Engineer: The target is muconolactone delta-isomerase from Bacteroidota: MKFFSFIFPLLFSFLVSHAQENAQNTPSDSLMITIFMKHHQDKNIEELREIRNQNGFLENFPPPSAKVVNWYVMMGIGQVVTLRIPASELRTLNMAVEKSVWGAFSTEFYPTYDLYPHIRQAKEELSDKQP

The starting minibinder, 77 residues long, is: SDPLFEEILSHAKLAFETYKEIGPPGFVPRVLLAGLLAGLAIWKDERGKELMREVIDFSDDDPKLKFRAQQALKNAN

Where do they meet?

Analyst: Binder helices 1 and 2 cover a patch that includes the target's hydrophobic Leu31, Ile33, Leu90, Phe109 and Pro111, along with its Asn94 and Tyr113. All structures and binding outcomes here are computed rather than measured. Each step mutates the baseline, meaning the best design so far.

Engineer: Is it correct that p.Leu4Met outperforms the start?

Analyst: No, predicted binding is on par, so leucine stays. Either side chain rests against target Tyr113 from helix 1.

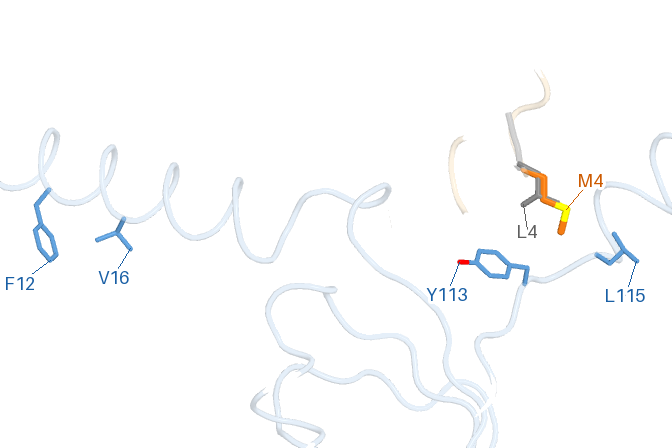
Close-up of p.Leu4Met, with the old side chain gray, the new one orange, and target residues, including Tyr113 and Leu115, blue. Dashes in these pictures mark polar contacts in a single prediction; the text goes by what most predictions agree on, which may be fewer bonds.

Engineer: Should I expect p.Ser10His to boost binding?

Analyst: Yes, a boost is predicted, and His10 joins the baseline. Serine has no stable partner at this helix 1 position. The longer histidine reaches target Pro27 and Asp29 and hydrogen-bonds to the latter, which probably explains the gain.

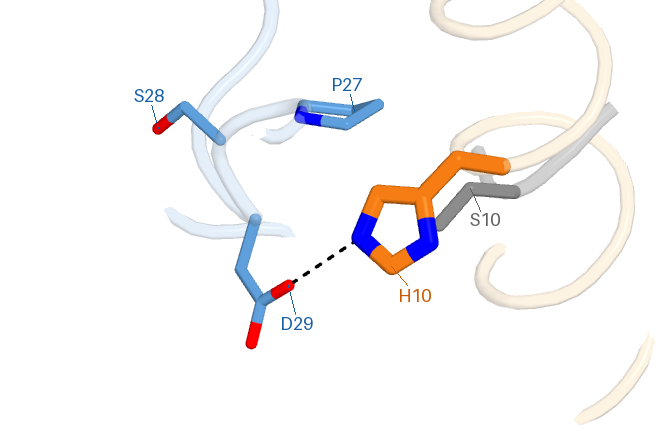
The p.Ser10His mutation beside target Pro27, Ser28 and Asp29.

Engineer: Assess whether p.Val28Thr damages binding.

Analyst: It does; predicted binding suffers. On helix 2, threonine adds a hydrogen bond to target Asn94 but loses valine's contact with target Leu93. A hydroxyl seems a poor exchange for that nonpolar packing.

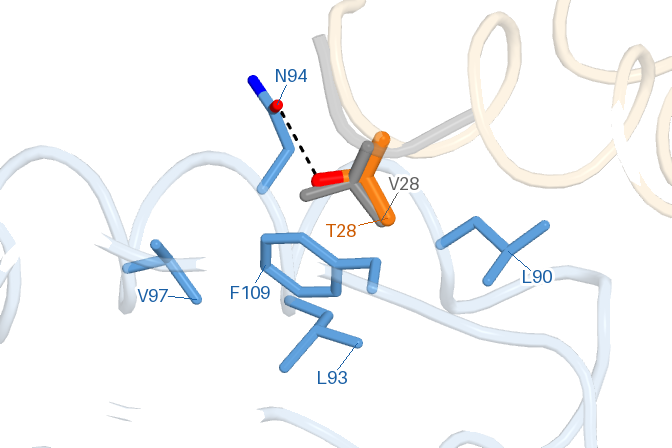
The p.Val28Thr mutation among target Leu93, Asn94 and Phe109.

Engineer: p.Ile22Met: keep or toss?

Analyst: Keep; modelled binding improves. Isoleucine touches target Arg91 from helix 1, while methionine also reaches target Asn94, plausibly because it is longer and more flexible. Binder Thr18 and Leu32 gain contacts too.

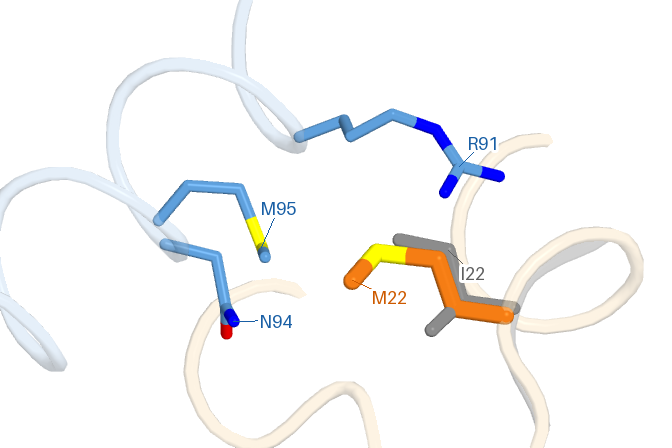
The p.Ile22Met mutation near target Arg91 and Asn94.

Engineer: Is it correct that p.Ser1Asn beats the baseline?

Analyst: No, the two are predicted to be level, so serine stays. It only grazes target Asn25 from the binder's tip, and asparagine finds no lasting partner.

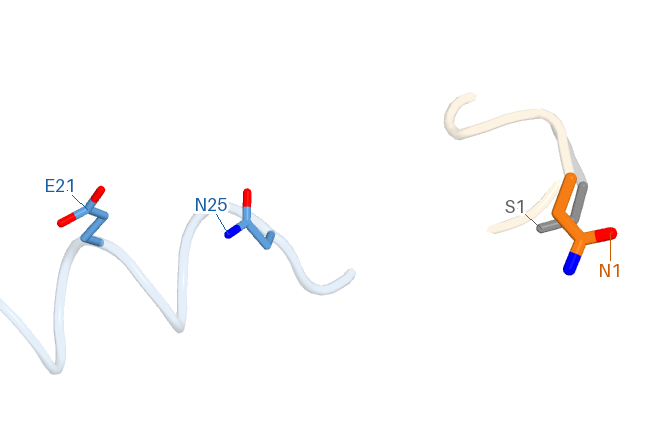
The p.Ser1Asn mutation with target Glu21 and Asn25.

Engineer: Should I expect a boost from p.Ser1Tyr with p.Leu14His?

Analyst: No, expect a large decline. Binder Tyr1 makes no lasting contact. On helix 1, His14 keeps leucine's contact with target Ala87 but loses target Asp29, and binder Glu21 loses its salt bridge to target Arg91. Position 14 looks the likelier cause, though neither mutation is tested alone.

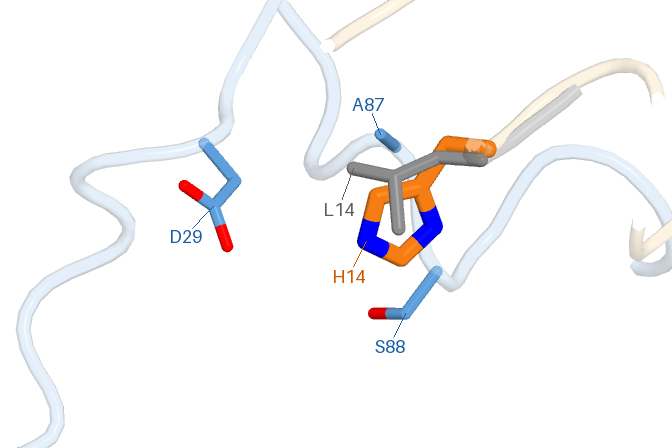
The p.Leu14His mutation beside target Asp29, Ala87 and Ser88.

Engineer: Assess whether p.Val28Phe damages binding.

Analyst: It does, severely, in the prediction. The ring keeps valine's partners and adds target Ile33 and Leu90, but binder Thr18 and Glu21 let go of target Arg91, and binder Phe27 loses its backbone hydrogen bond to target Asn94. The extra bulk may unseat the surrounding interface.

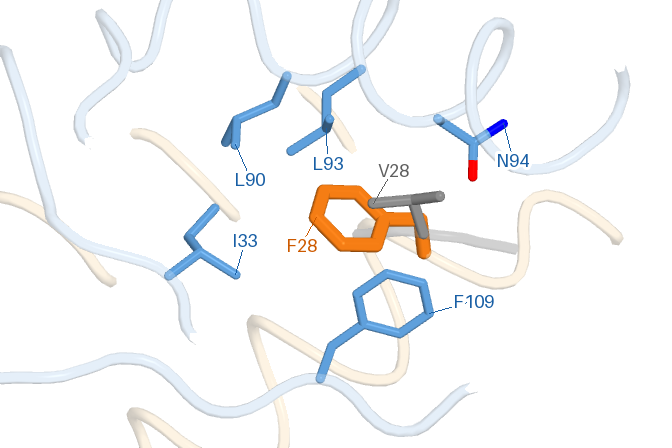
The p.Val28Phe mutation among target Ile33, Leu90, Asn94 and Phe109.

Engineer: p.Leu36Ile: keep or toss?

Analyst: Toss; predicted binding worsens. From helix 2, leucine spans target Pro111 and Tyr113, whereas isoleucine reaches only the proline. Contacts elsewhere are both gained and lost, but branching nearer the backbone seems to fit less well here.

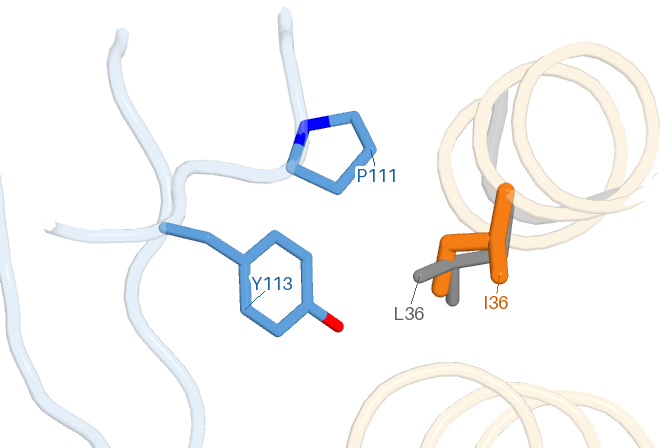
The p.Leu36Ile mutation with target Pro111 and Tyr113.

Engineer: Is it correct that p.His11Asn outperforms the baseline?

Analyst: No, it is predicted to fall far short. This helix 1 histidine hydrogen-bonds to the backbone of target Ser28 and Ser30, lies against target Leu31 and Tyr113, and also bonds to that tyrosine. Asparagine keeps only the leucine contact and the tyrosine hydrogen bond, perhaps being too small to bridge them all.

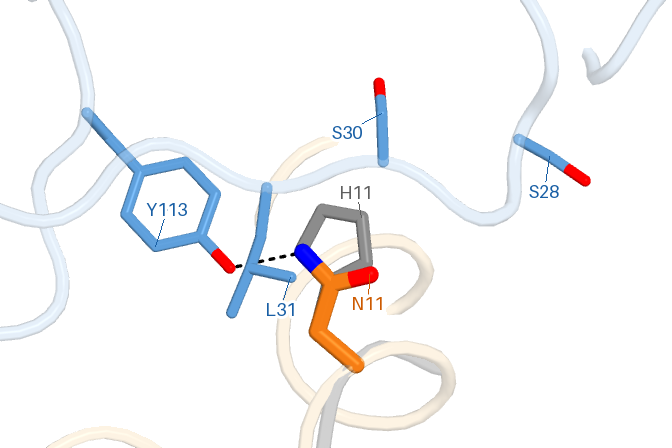
The p.His11Asn mutation near target Ser28, Ser30, Leu31 and Tyr113, with the old binder laid onto the new pose.

Engineer: Should I expect p.Glu7His with p.Phe27Asn to help?

Analyst: No, expect a steep decline, with no reliable bound arrangement to inspect. In the baseline, binder Glu7 touches target Pro27 and Tyr113, and binder Phe27 lies against target Trp102 and Phe109. Losing that aromatic packing could be costly, but the two effects cannot be separated.

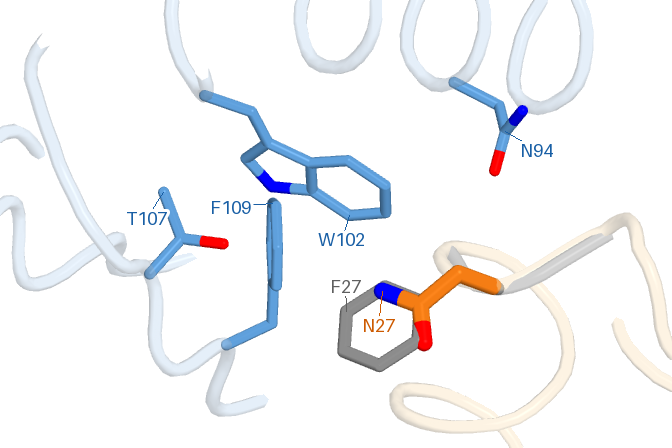
The p.Phe27Asn mutation with target Asn94, Trp102 and Phe109.

Engineer: Assess whether p.Ala15Val damages binding.

Analyst: It doesn't; predicted binding improves, and Val15 enters the baseline. Alanine hardly reaches target Leu90 from helix 1, while valine settles against it. Filling that hydrophobic gap apparently outweighs losses elsewhere, including binder Glu21's salt bridge.

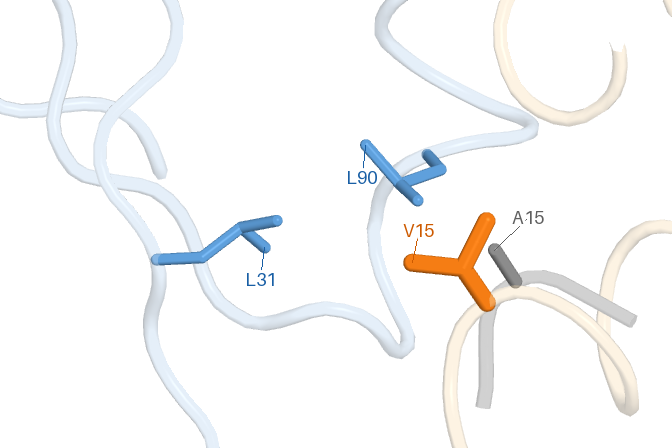
The p.Ala15Val mutation beside target Leu31 and Leu90.

Engineer: p.Arg68Lys: keep or toss?

Analyst: Either; computed binding is about the same, and the baseline retains arginine. Neither side chain engages the target from this helix 4 position.

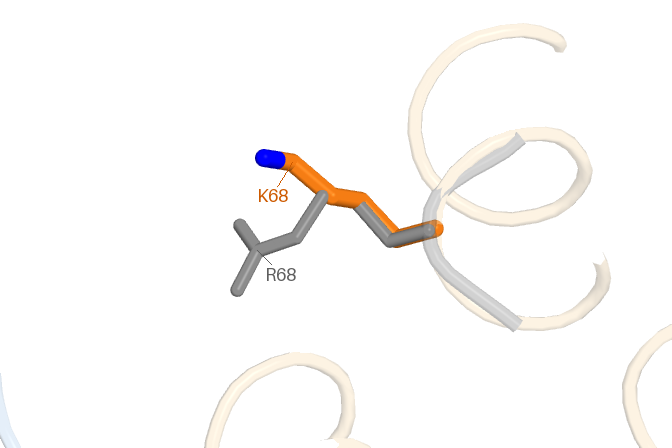
The p.Arg68Lys mutation, with no target residue close enough to draw.

Engineer: Is it correct that p.His11Asn comes out ahead now that the binder carries Val15?

Analyst: No, it again underperforms in the prediction. Asparagine hydrogen-bonds to target Ser30 and Tyr113 this time, but lacks histidine's bond to target Ser28 and its packing against target Leu31 and Tyr113. The ring's shape probably matters alongside its polarity.

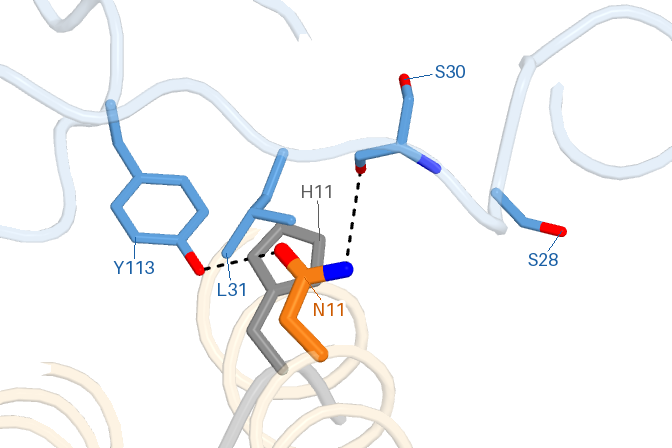
The p.His11Asn mutation among target Ser28, Ser30, Leu31 and Tyr113.

Engineer: Should I expect a boost from p.Leu14Phe with p.Val15Ala?

Analyst: No, expect a large drop. Binder Phe14 trades target Asp29 for target Ser88, and alanine gives up the close fit with target Leu90. Undoing the earlier gain probably contributes, so phenylalanine's own share is unclear.

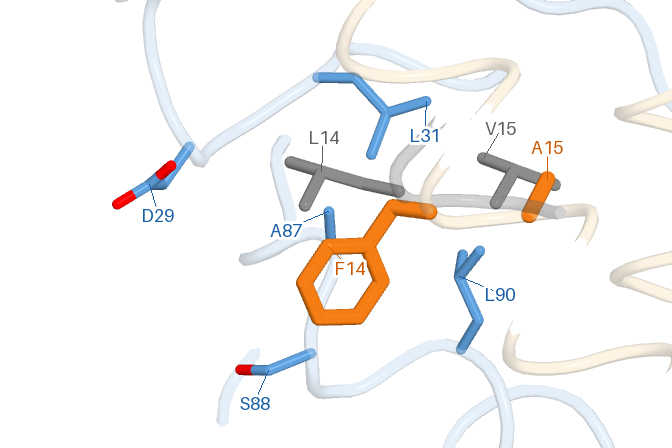
The p.Leu14Phe and p.Val15Ala mutations near target Asp29, Ala87, Ser88 and Leu90.

Engineer: Assess whether p.Leu32Arg damages binding.

Analyst: It does; predicted binding suffers badly, and the binder cannot be placed with confidence. This helix 2 leucine nestles among target Ile33, Leu90, Phe109 and Pro111, nonpolar surroundings that presumably cannot accommodate a long, charged side chain.

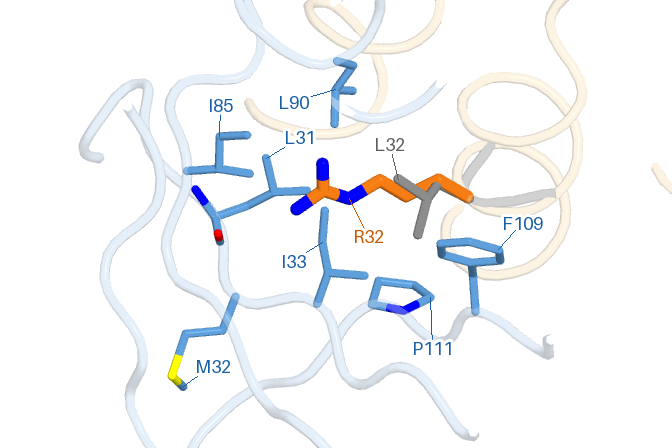
The p.Leu32Arg variant laid onto the earlier design's pose, near target Ile33, Leu90, Phe109 and Pro111.

Engineer: p.Thr18Tyr with p.Val31Ala: keep or toss?

Analyst: Keep both; modelled binding improves. On helix 1, tyrosine replaces threonine's hydrogen bond to the target Ala87 backbone with packing against target Ala87 and Ser88. On helix 2, alanine still touches target Phe109. Binder Pro25 gains a backbone hydrogen bond to target Asn94, and binder Phe27 adds packing against target Asn94 and Val97. The pair may seat the binder better, but neither mutation can take the credit alone.

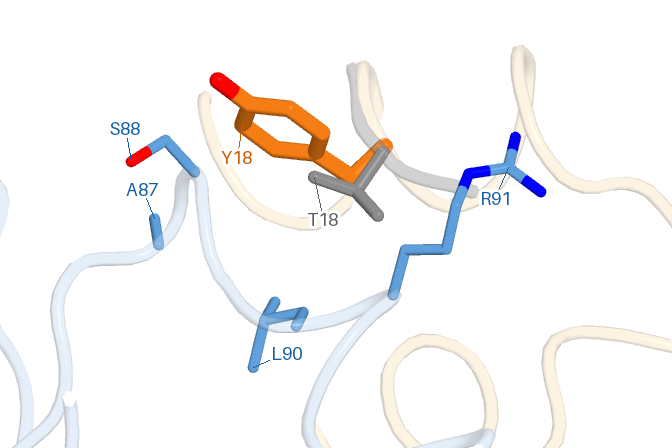
The p.Thr18Tyr mutation beside target Ala87, Ser88 and Arg91.

Engineer: Is it correct that p.His11Phe outperforms this baseline?

Analyst: No, it is predicted to underperform. Phenylalanine touches target Asp29, Ser30 and Leu31 but makes none of histidine's hydrogen bonds. The binder shifts, and its Ile8 and Leu36 lose target Tyr113, suggesting that a ring alone is not enough.

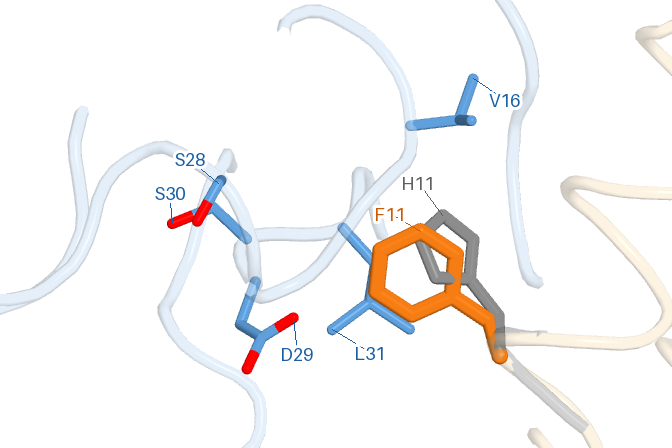
The p.His11Phe mutation near target Asp29, Ser30 and Leu31, with the old binder laid onto the new pose.

Engineer: Should I expect p.Gly26Lys with p.Leu32Lys to boost binding?

Analyst: No, expect a sharp decline, with no trustworthy model of the complex. In the baseline, the binder's loop residue Gly26 only brushes target Asn94, while its Leu32 sits against target Ile33, Leu90 and Pro111. Burying a charge at 32 would echo the arginine step, though Lys26 may contribute.

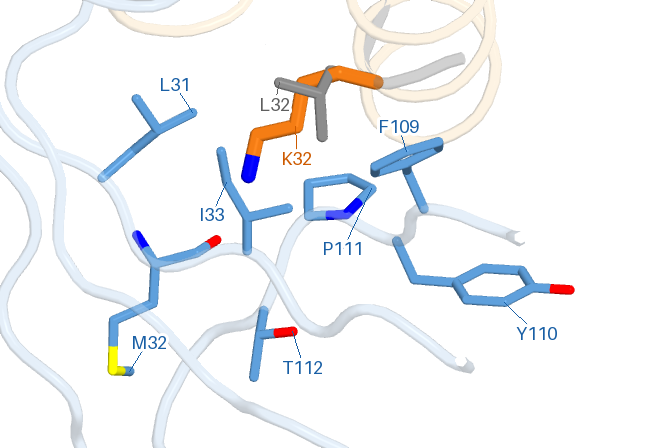
The p.Leu32Lys mutation near target Ile33, Phe109 and Pro111, with the variant laid onto the earlier design's pose.

Engineer: Which design ranks highest overall?

Analyst: The one carrying p.Ser10His, p.Ala15Val, p.Thr18Tyr, p.Ile22Met and p.Val31Ala. It is predicted to bind far better than the start, with a confidently modelled interface. Its sequence is: SDPLFEEILHHAKLVFEYYKEMGPPGFVPRALLAGLLAGLAIWKDERGKELMREVIDFSDDDPKLKFRAQQALKNAN

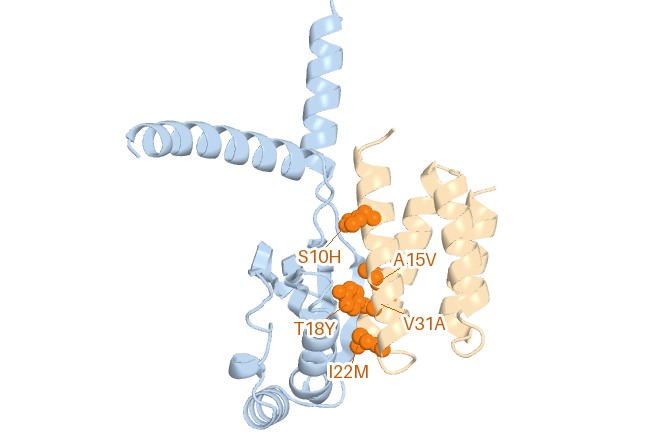
The whole final complex, with the target pale blue, the binder pale orange, and side chains that differ from the start as orange spheres.

Engineer: What does this target want from a binder?

Analyst: On binder helix 1, the predictions favor histidine at 11, combining packing with hydrogen bonds to the target's backbone and Tyr113, and histidine at 10 to reach target Asp29. They also favor valine at 15 against target Leu90 and methionine at 22 across target Arg91 and Asn94.

On helix 2, they favor nonpolar side chains of matching shape: a compact valine at 28, leucine at 32 in the hydrophobic patch, and leucine at 36 to reach target Tyr113. Support for binder Leu14, an aromatic Phe27, and Tyr18 with Ala31 comes only from paired mutations.

The predictions argue against positive charge at binder position 32, a hydroxyl or bulky ring at 28, isoleucine at 36, and asparagine or phenylalanine at 11. Conservative swaps at 1, 4 and 68 make little computed difference.